An arginine on a β-strand of Ripening-related protein 2, from flowering plants (Mesangiospermae), marked the site for this 73-residue minibinder. Beside it ran a loop rich in proline and valine.

Target sequence: MSHKKMTMSCLVVLALLLATLRPGKGHSCEDCCEAGKAYPTYRCSPPVVAGATRAIMTLNDFDEGGDGGDPSACDAVFHRNSERVVALSTGWYAGGSRCGDRIRIRANGRSVLAKVVDECDREHAFQPPCRNNVVDASQAVWDALGITGEEVGEYGITWSDA

Starting binder: DPYEEVDLGLDSPDGKHYYTANVAFNGKNYIAFADRVPKDGKGPPELLPIFAIAKTKDEAIRLIKDLVKELYL

Predicted starting complex, target first:
């Protein structure tokens, strides 16, 4: 490592590396979306609407060894898919503020309570990015809403804090 | 129901769907979503992965309509 290169080149290279290591786009939060703009949902979470936040419900495997991977973020344990549990997009997860709370999901003419146990991350290891408008729900939630067969996978819902 | 549904006056390129918006006020801003709706009534409306935020209802509708045009038409 050369004397003169370390003083000037290291600072320039470090500054360039820091610039390229900015936090990734697509983190979700209610406050990162600006009024006067329209968004693809992967940029920031839609603000909650009291009583009826629109979302896409997806199917998640919360059990140990499932496709979800890690233990649930709220409590560091796996949950059974027979529990009515959900993971929320990062903006709705809200730094864990909803952990252990229940939400009410409305779809298919039905209403179901589910406990928030996890964050649906934008990027987590080799998992696909979670969109910012997702309620990632256990099989038990899908069953309780009466949604079966080919419709399981993605379904339009509304949700509210319970 | 806090949403007002608005027909965007847009059809899909194949003519089999049309687009609506659903707009609600959350106490601070108007939030608009868009749906793609089958004209033949076969199947539920599809919530599109887009939304808009604005200080007025008309602006939220205009923004979401423009995004539907850009991404789906």
């Amino acid at each position: 490592m050369s004397h003169k290169k370390m003083t000037m080149s290291c600072l320039v290279v470090l500054a360039l590396l820091l610039a390229t290591l900015r936090p990734g786009k697509g983190h979700s939060c209610e406050d990162c979306c600006e009024a006067g703009k329209a968004y693809p949902t992967y940029r920031c979470s839609p603000p909650v609407v009291a009583g009826a936040t629109r979302a896409i419900m997806t199917l998640n495997d919360f059990d140990e060894g499932g496709d979800g991977g890690d233990p649930s973020a709220c409590d560091a344990v796996f949950h059974r898919n027979s529990e009515r549990v959900v993971a929320l997009s990062t903006g709705w997860y809200a730094g864990g503020s909803r952990c252990g709370d229940r939400i009410r999901i409305r779809a298919n003419g039905r209403s179901v309570l589910a406990k928030v146990v996890d964050e649906c991350d934008r990027e987590h290891a080799f998992q696909p990015p979670c969109r910012n408008n997702v309620v990632d729900a256990s099989q038990a939630v899908w069953d309780a809403l009466g949604i079966t067969g080919e419709e399981v996978g993605e379904y339009g819902i509304t949700w509210s804090d319970a | 129901d806090p949403y007002e549904e608005v027909d965007l006056g847009l059809d899909s390129p194949d003519g089999k769907h049309y687009y609506t918006a659903n707009v609600a006020f959350n106490g601070k801003n108007y939030i608009a979503f868009a749906d793609r709706v089958p004209k033949d009534g076969k199947g539920p409306p599809e919530l599109l992965p887009i939304f808009a935020i604005a200080k007025t209802k008309d602006e939220a509708i205009r923004l979401i309509k423009d995004l539907v045009k850009e991404l789906y038409l």

Nothing here was measured: the structures and effects on binding came from a prediction model and are, presumably, sensible guesses.

At the start, that arginine, target R54, formed a salt bridge with binder D35 and was surrounded by binder Y3, N22, F33 and L47. The binder's P2, Y3, A24 and I31 gathered around target V49. Binder F51 and I53 both lay against target C33 and P47, and their backbones hydrogen-bonded to the target's at G36, K37 and Y39.

The first candidate combined N29I, A54S and L63Y, and predicted binding was essentially unchanged. The isoleucine rested more fully on target A35, the serine only grazed target G36, and the tyrosine kept G36 but gave up the leucine's contact with target K37. The starting design remained the current lead.

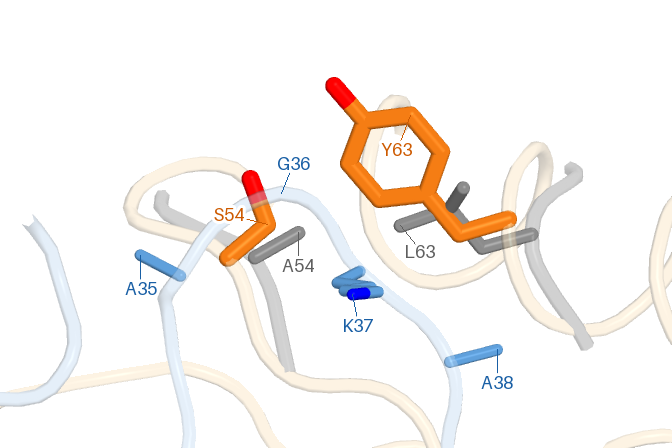
L63Y and A54S beside target A35, G36, K37 and A38, with old side chains gray, new ones orange and target residues blue. These views use one predicted model apiece and draw its polar contacts as dashes; the discussion ignores those that don't recur across predictions.

I53V, K55R and L67F together brought a predicted gain. Valine, β-branched and suited to a strand like isoleucine, kept the old contacts and added target Y39. The phenylalanine reached target P40 as well as A38 and Y39, while binder position 55 still only brushed target A35. Broader nonpolar contact may have helped, though no single mutation could be credited. All three were carried forward.

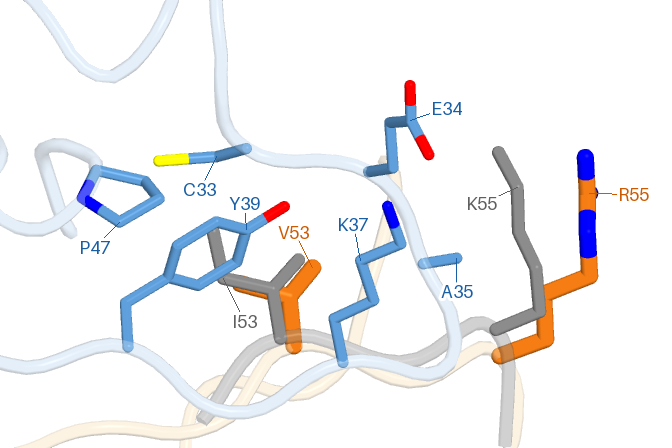
I53V and K55R with target C33, E34, A35, K37, Y39 and P47.

With I31L, L47S and E59D, the binder was less likely to bind, by the model. Binder L47 had covered target R54, A55 and I56, whereas serine offered only a hydrogen bond to R54. Binder L31 held target P47 but lost V49, and position 59 lost a faint touch on target G36. The polar bond probably could not repay the lost packing.

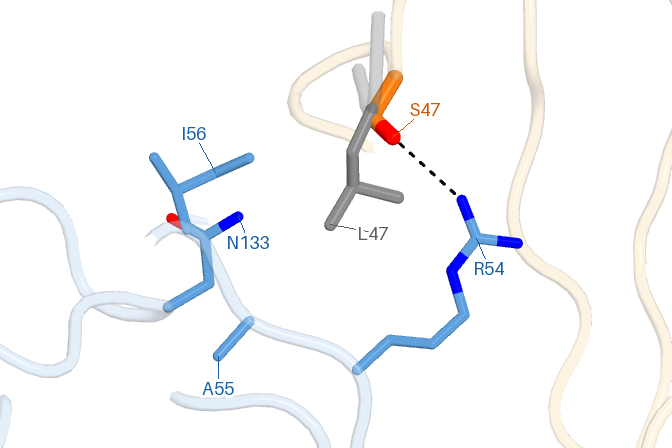
L47S near target R54, A55, I56 and N133.

A large predicted loss followed F51R, V53R and L63I. The model could not place this candidate reliably, so its contacts were unknown. In the current lead, binder F51 and V53 covered a largely nonpolar patch including target C33, P46 and P47, a plausibly poor home for two long, charged side chains.

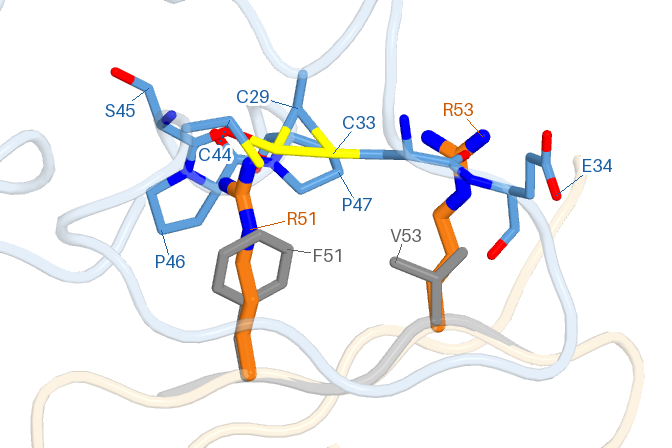
F51R and V53R laid onto the earlier design's pose, with target C33, C44, P46 and P47.

The candidate carrying Y3D, I31M and L63M was much less likely to bind, by the model, and had no dependable pose. Binder Y3 had rested on target A52 and R54 and hydrogen-bonded to the A52 backbone, while I31 bridged target P47 and V49. Aspartate lacks the tyrosine's ring and reach, but the methionines may have shared the blame.

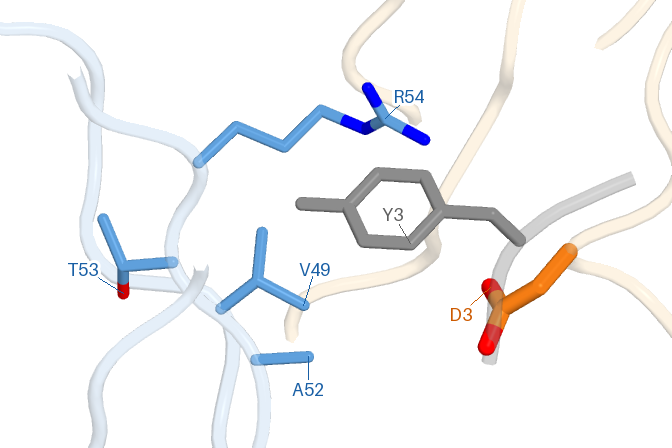
Y3D beside target V49, A52, T53 and R54.

L47Q, F51L and V53I gave a predicted loss. The glutamine no longer met target A55. Binder L51 kept the backbone bond to target Y39 but missed C44, S45 and P47, which the ring had covered. Binder I53 lost target Y39, and binder N22 came off target R54. Packing had thinned in several places, the likely cause.

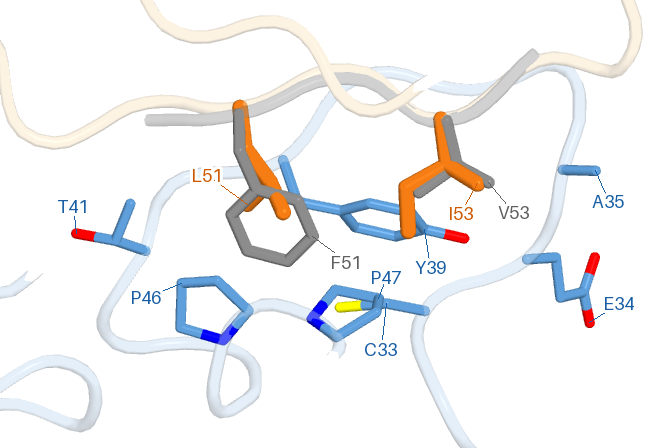
F51L and V53I among target C33, Y39, T41, P46 and P47.

F33V, made alone, produced a predicted gain and joined the current lead. The phenylalanine had pressed on target P46 and R54, whereas valine scarcely reached R54. Elsewhere, binder Y3 gained a hydrogen bond to the target R54 backbone, the binder L48 backbone bonded to target N133, and binder P49 traded its bonds to target T41 for packing on R131. Binder N26 left target V49. Removing bulk apparently let neighbouring residues settle better.

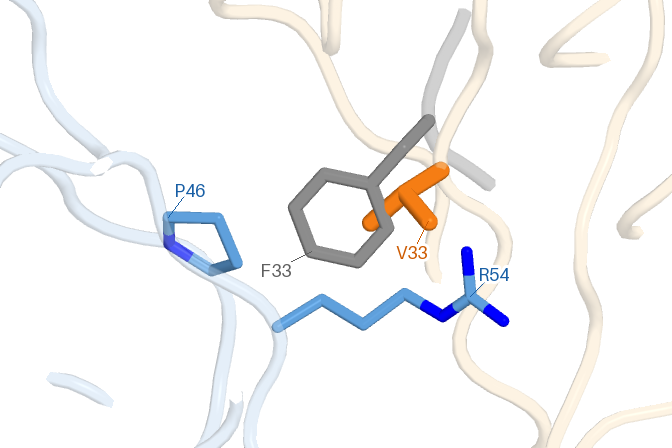
F33V next to target P46 and R54.

Combining I31W, L48Y and P49S led to a large predicted loss, with no trustworthy placement. Binder I31 had fitted against target P47 and V49, and the backbones of binder L48 and P49 had bonded to target N133 and N132, respectively. Tryptophan may have crowded the first spot, or losing proline may have loosened the loop at the second.

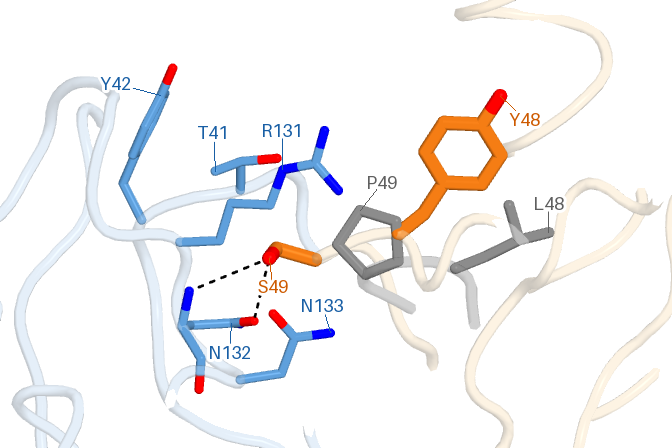
P49S and L48Y with target T41, Y42, R131, N132 and N133.

Y19F, P44R, A54Y and L63A made the binder more likely to bind, by the model. Where binder P44 had made no lasting contact, arginine lay against target Y155 and hydrogen-bonded to it, as its flat, polar tip is well suited to do. None of the other three new residues touched the target steadily. The arginine was the most visible explanation, but it was not isolated, and the pose shifted too. All four mutations were kept.

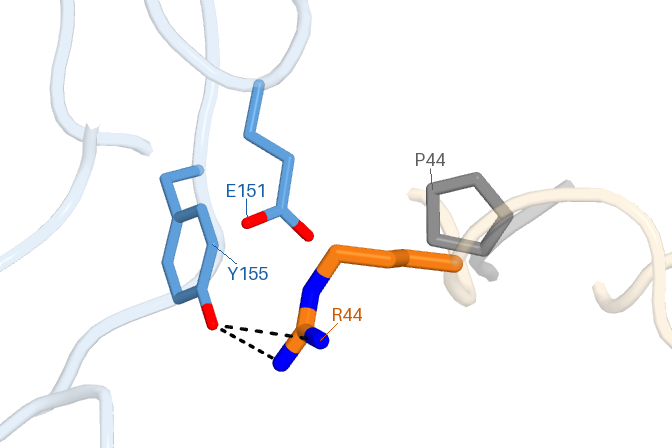
P44R near target E151 and Y155.

For R44N, I50G and E70Y, the predicted loss was large. The shorter asparagine bonded to target E151 and abandoned Y155. The glycine, which may have slackened its loop, only skimmed target Y39 and P40, and the tyrosine made no steady contact. The binder moved, picking up target E34, G36 and Y39 but separating its I31 from target V49.

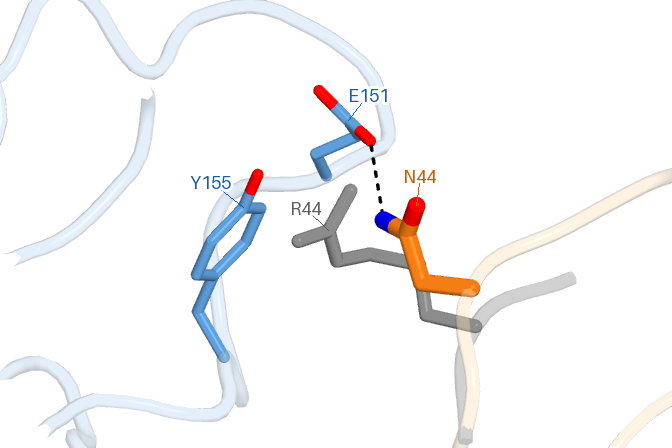
R44N near target E151 and Y155.

A candidate with P2F, I31M, R44I and L47V was far less likely to bind, by the model, which found no convincing pose. Every mutation altered a contact: binder P2 with target V49 and A52, I31 with target P47 and V49, R44 with target Y155, and L47 with the target's R54 strand. Their effects could not be separated.

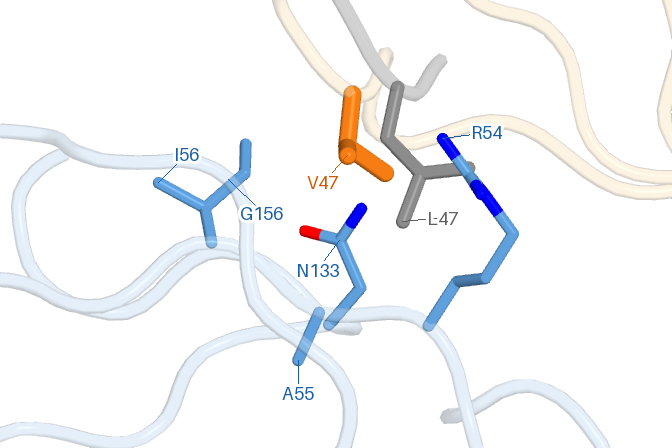
L47V with target R54, A55, I56, N133 and G156.

The single mutation L47T caused a large predicted loss. Of the leucine's partners, target R54, A55 and I56, threonine kept only I56, adding a backbone bond to target N133. The pose changed, restoring backbone bonds to target G36 and Y39 while binder I31 lost target V49. The extra bonds did not compensate, suggesting that this strand favored leucine's longer nonpolar side chain.

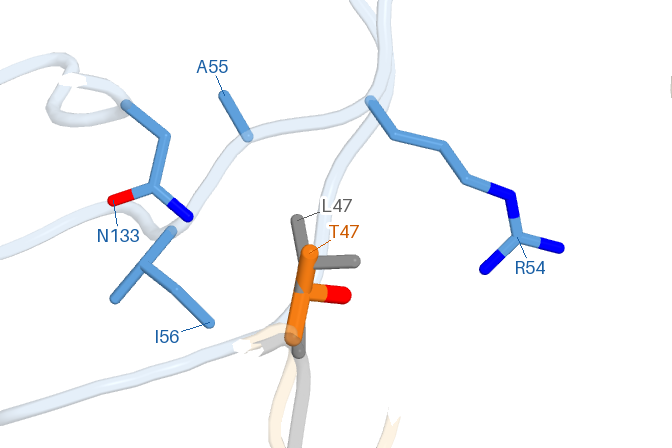
L47T beside target R54, A55, I56 and N133.

D1E, N22L, N26D and L47Q also came out as a large predicted loss, and the binder's position was uncertain. Binder D1 and N26 had contributed little contact, but N22 had hydrogen-bonded to target R54, which a leucine side chain cannot do. Glutamine meanwhile put an amide where binder L47 had covered that same arginine. Disturbing R54 from two positions was a plausible cause.

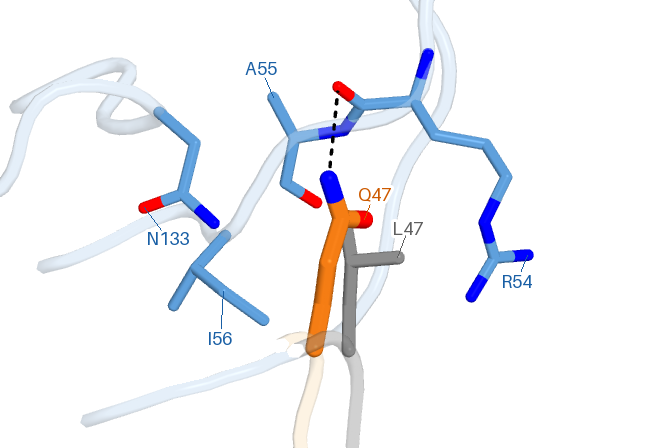
L47Q beside target R54, A55, I56 and N133.

P49M on its own left the binder less likely to bind, by the model. Methionine still leaned on target R131, but the backbone hydrogen bond to target N132 disappeared and the pose moved. Proline's ring restricts the backbone and may have held this loop in a shape that fitted the target.

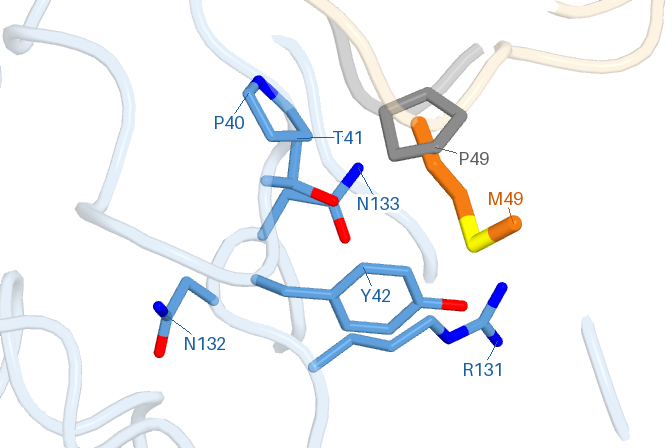
P49M among target P40, T41, Y42, R131, N132 and N133.

A predicted gain came with L48M, Y54E and F67K, all of which entered the current lead. Methionine preserved the backbone bond to target N133, glutamate lightly touched target A35 and G36, and lysine dropped the phenylalanine's contact with target K37. The pose shifted, and these local contacts did not explain the gain.

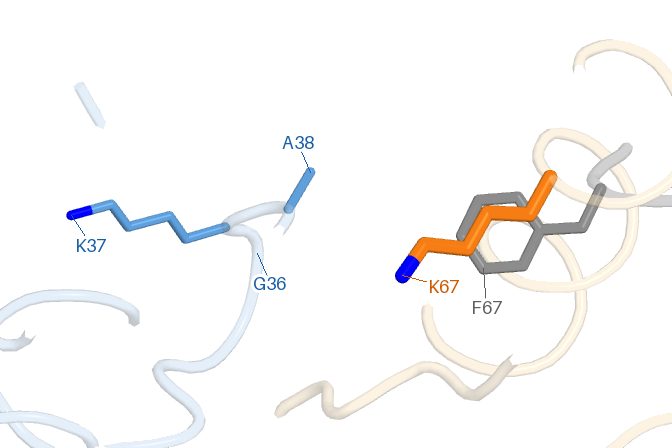
F67K near target G36, K37 and A38.

After N29I, F51L and R55L, the model rated the binder far less likely to bind and could not settle on a pose. Of the replaced residues, only binder F51 had steady contacts, spanning target C33, C44, S45, P46, P47 and N132. Suspicion therefore fell on the missing ring, in line with the earlier F51L candidate, though neither tested it alone.

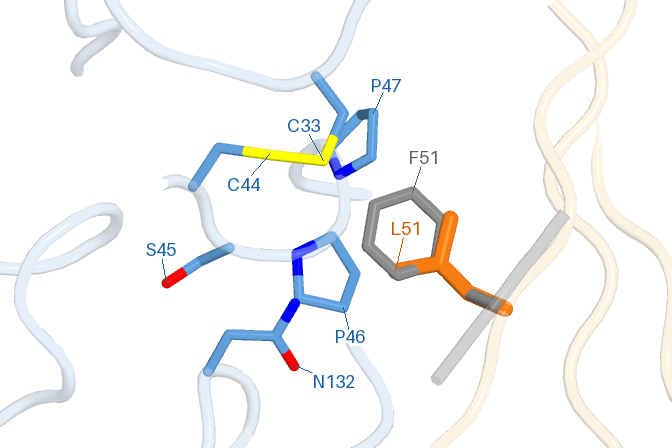
F51L with target C33, C44, S45, P46, P47 and N132.

N22F, P49L and R55N amounted to a large predicted loss. The phenylalanine still lay on target R54, now joined by binder V33, but the asparagine's hydrogen bond was gone. Binder L49 kept both target R131 and the backbone bond to N132, and binder position 55 stayed clear of the target. The missing bond to R54 or the loss of proline's stiffness could have been responsible.

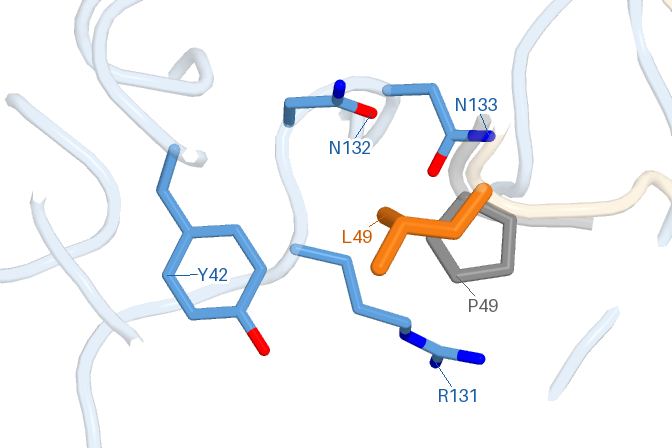
P49L next to target Y42, R131, N132 and N133.

By the model, A24S, I50K and R55N made binding much less likely. Serine stayed on target V49, bringing a hydroxyl to a nonpolar contact, while the lysine and asparagine made only glancing contacts. Binder I31 lost target V49, binder P49 lost its bond to target N132, and binder E46 approached the like-charged target E154. These changes seemingly outweighed a new hydrogen bond from binder E54 to the target G36 backbone.

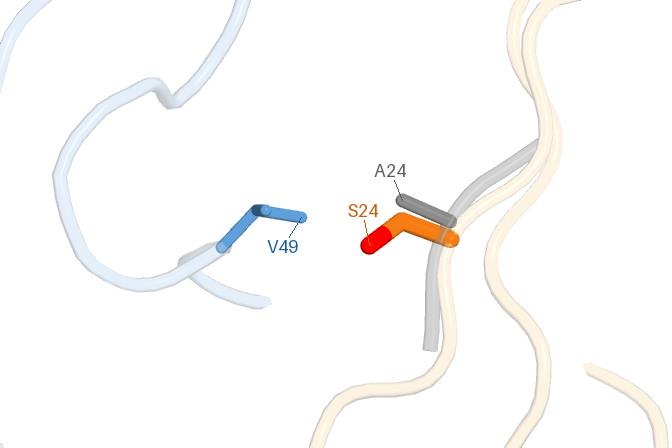
A24S against target V49.

Y3W left the candidate about as likely to bind as the current lead, by the model, and was not adopted. Tryptophan retained packing on target V49 and R54 and the hydrogen bond to the target A52 backbone, while losing packing on A52 and the bond to the R54 backbone. Another aromatic hydrogen-bond donor appeared able to do the essential work.

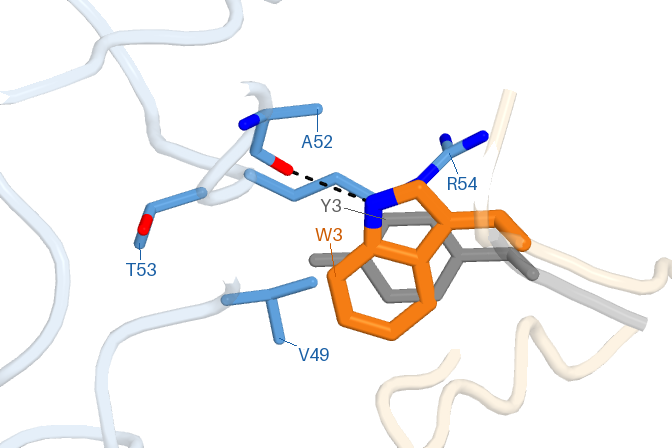
Y3W beside target V49, A52, T53 and R54.

The best design overall was the one formed by adding L48M, Y54E and F67K. It differed from the start by Y19F, F33V, P44R, L48M, I53V, A54E, K55R, L63A and L67K, and showed a large predicted gain over it, with a confidently modelled interface.

Final binder: DPYEEVDLGLDSPDGKHYFTANVAFNGKNYIAVADRVPKDGKGRPELMPIFAVERTKDEAIRAIKDKVKELYL

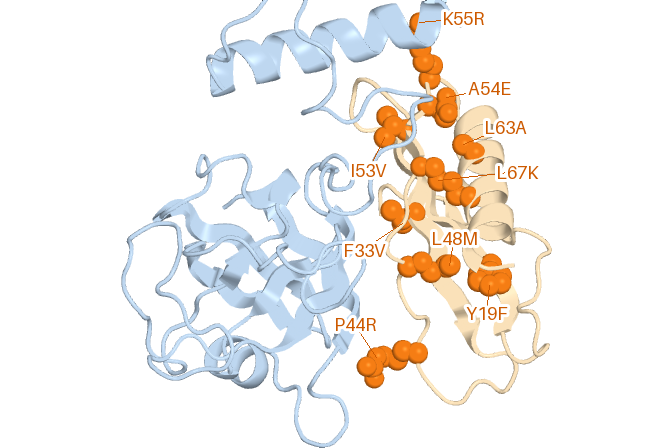
The whole final complex, with the target pale blue, the binder pale orange and side chains that differ from the start as orange spheres.

The predictions favored a binder that surrounded target R54 with mixed chemistry: a salt bridge from D35, a hydrogen bond from N22, an aromatic donor at position 3, and leucine at 47, where every candidate with a replacement lost ground. Nearby, at binder position 33, valine did better than phenylalanine. On the target's nonpolar loop surface, the best design set the ring of its F51 over target C33 and C44 to P47, with the compact binder V53 alongside and binder P2, A24 and I31 around target V49. The model also preferred proline at binder position 49, in a loop whose backbone bonded to target N132 and N133, and designs with arginine at 44, which ended up forming a salt bridge with target E151, bonding to the target E154 backbone and resting on target Y155.

The predictions argued most directly against a short polar residue at binder position 47 and against giving up binder P49. With less certainty, because those mutations came in groups, they disfavored charges at binder positions 3, 51 and 53, a smaller side chain at 51, replacing I31, and removing the polar amide at 22.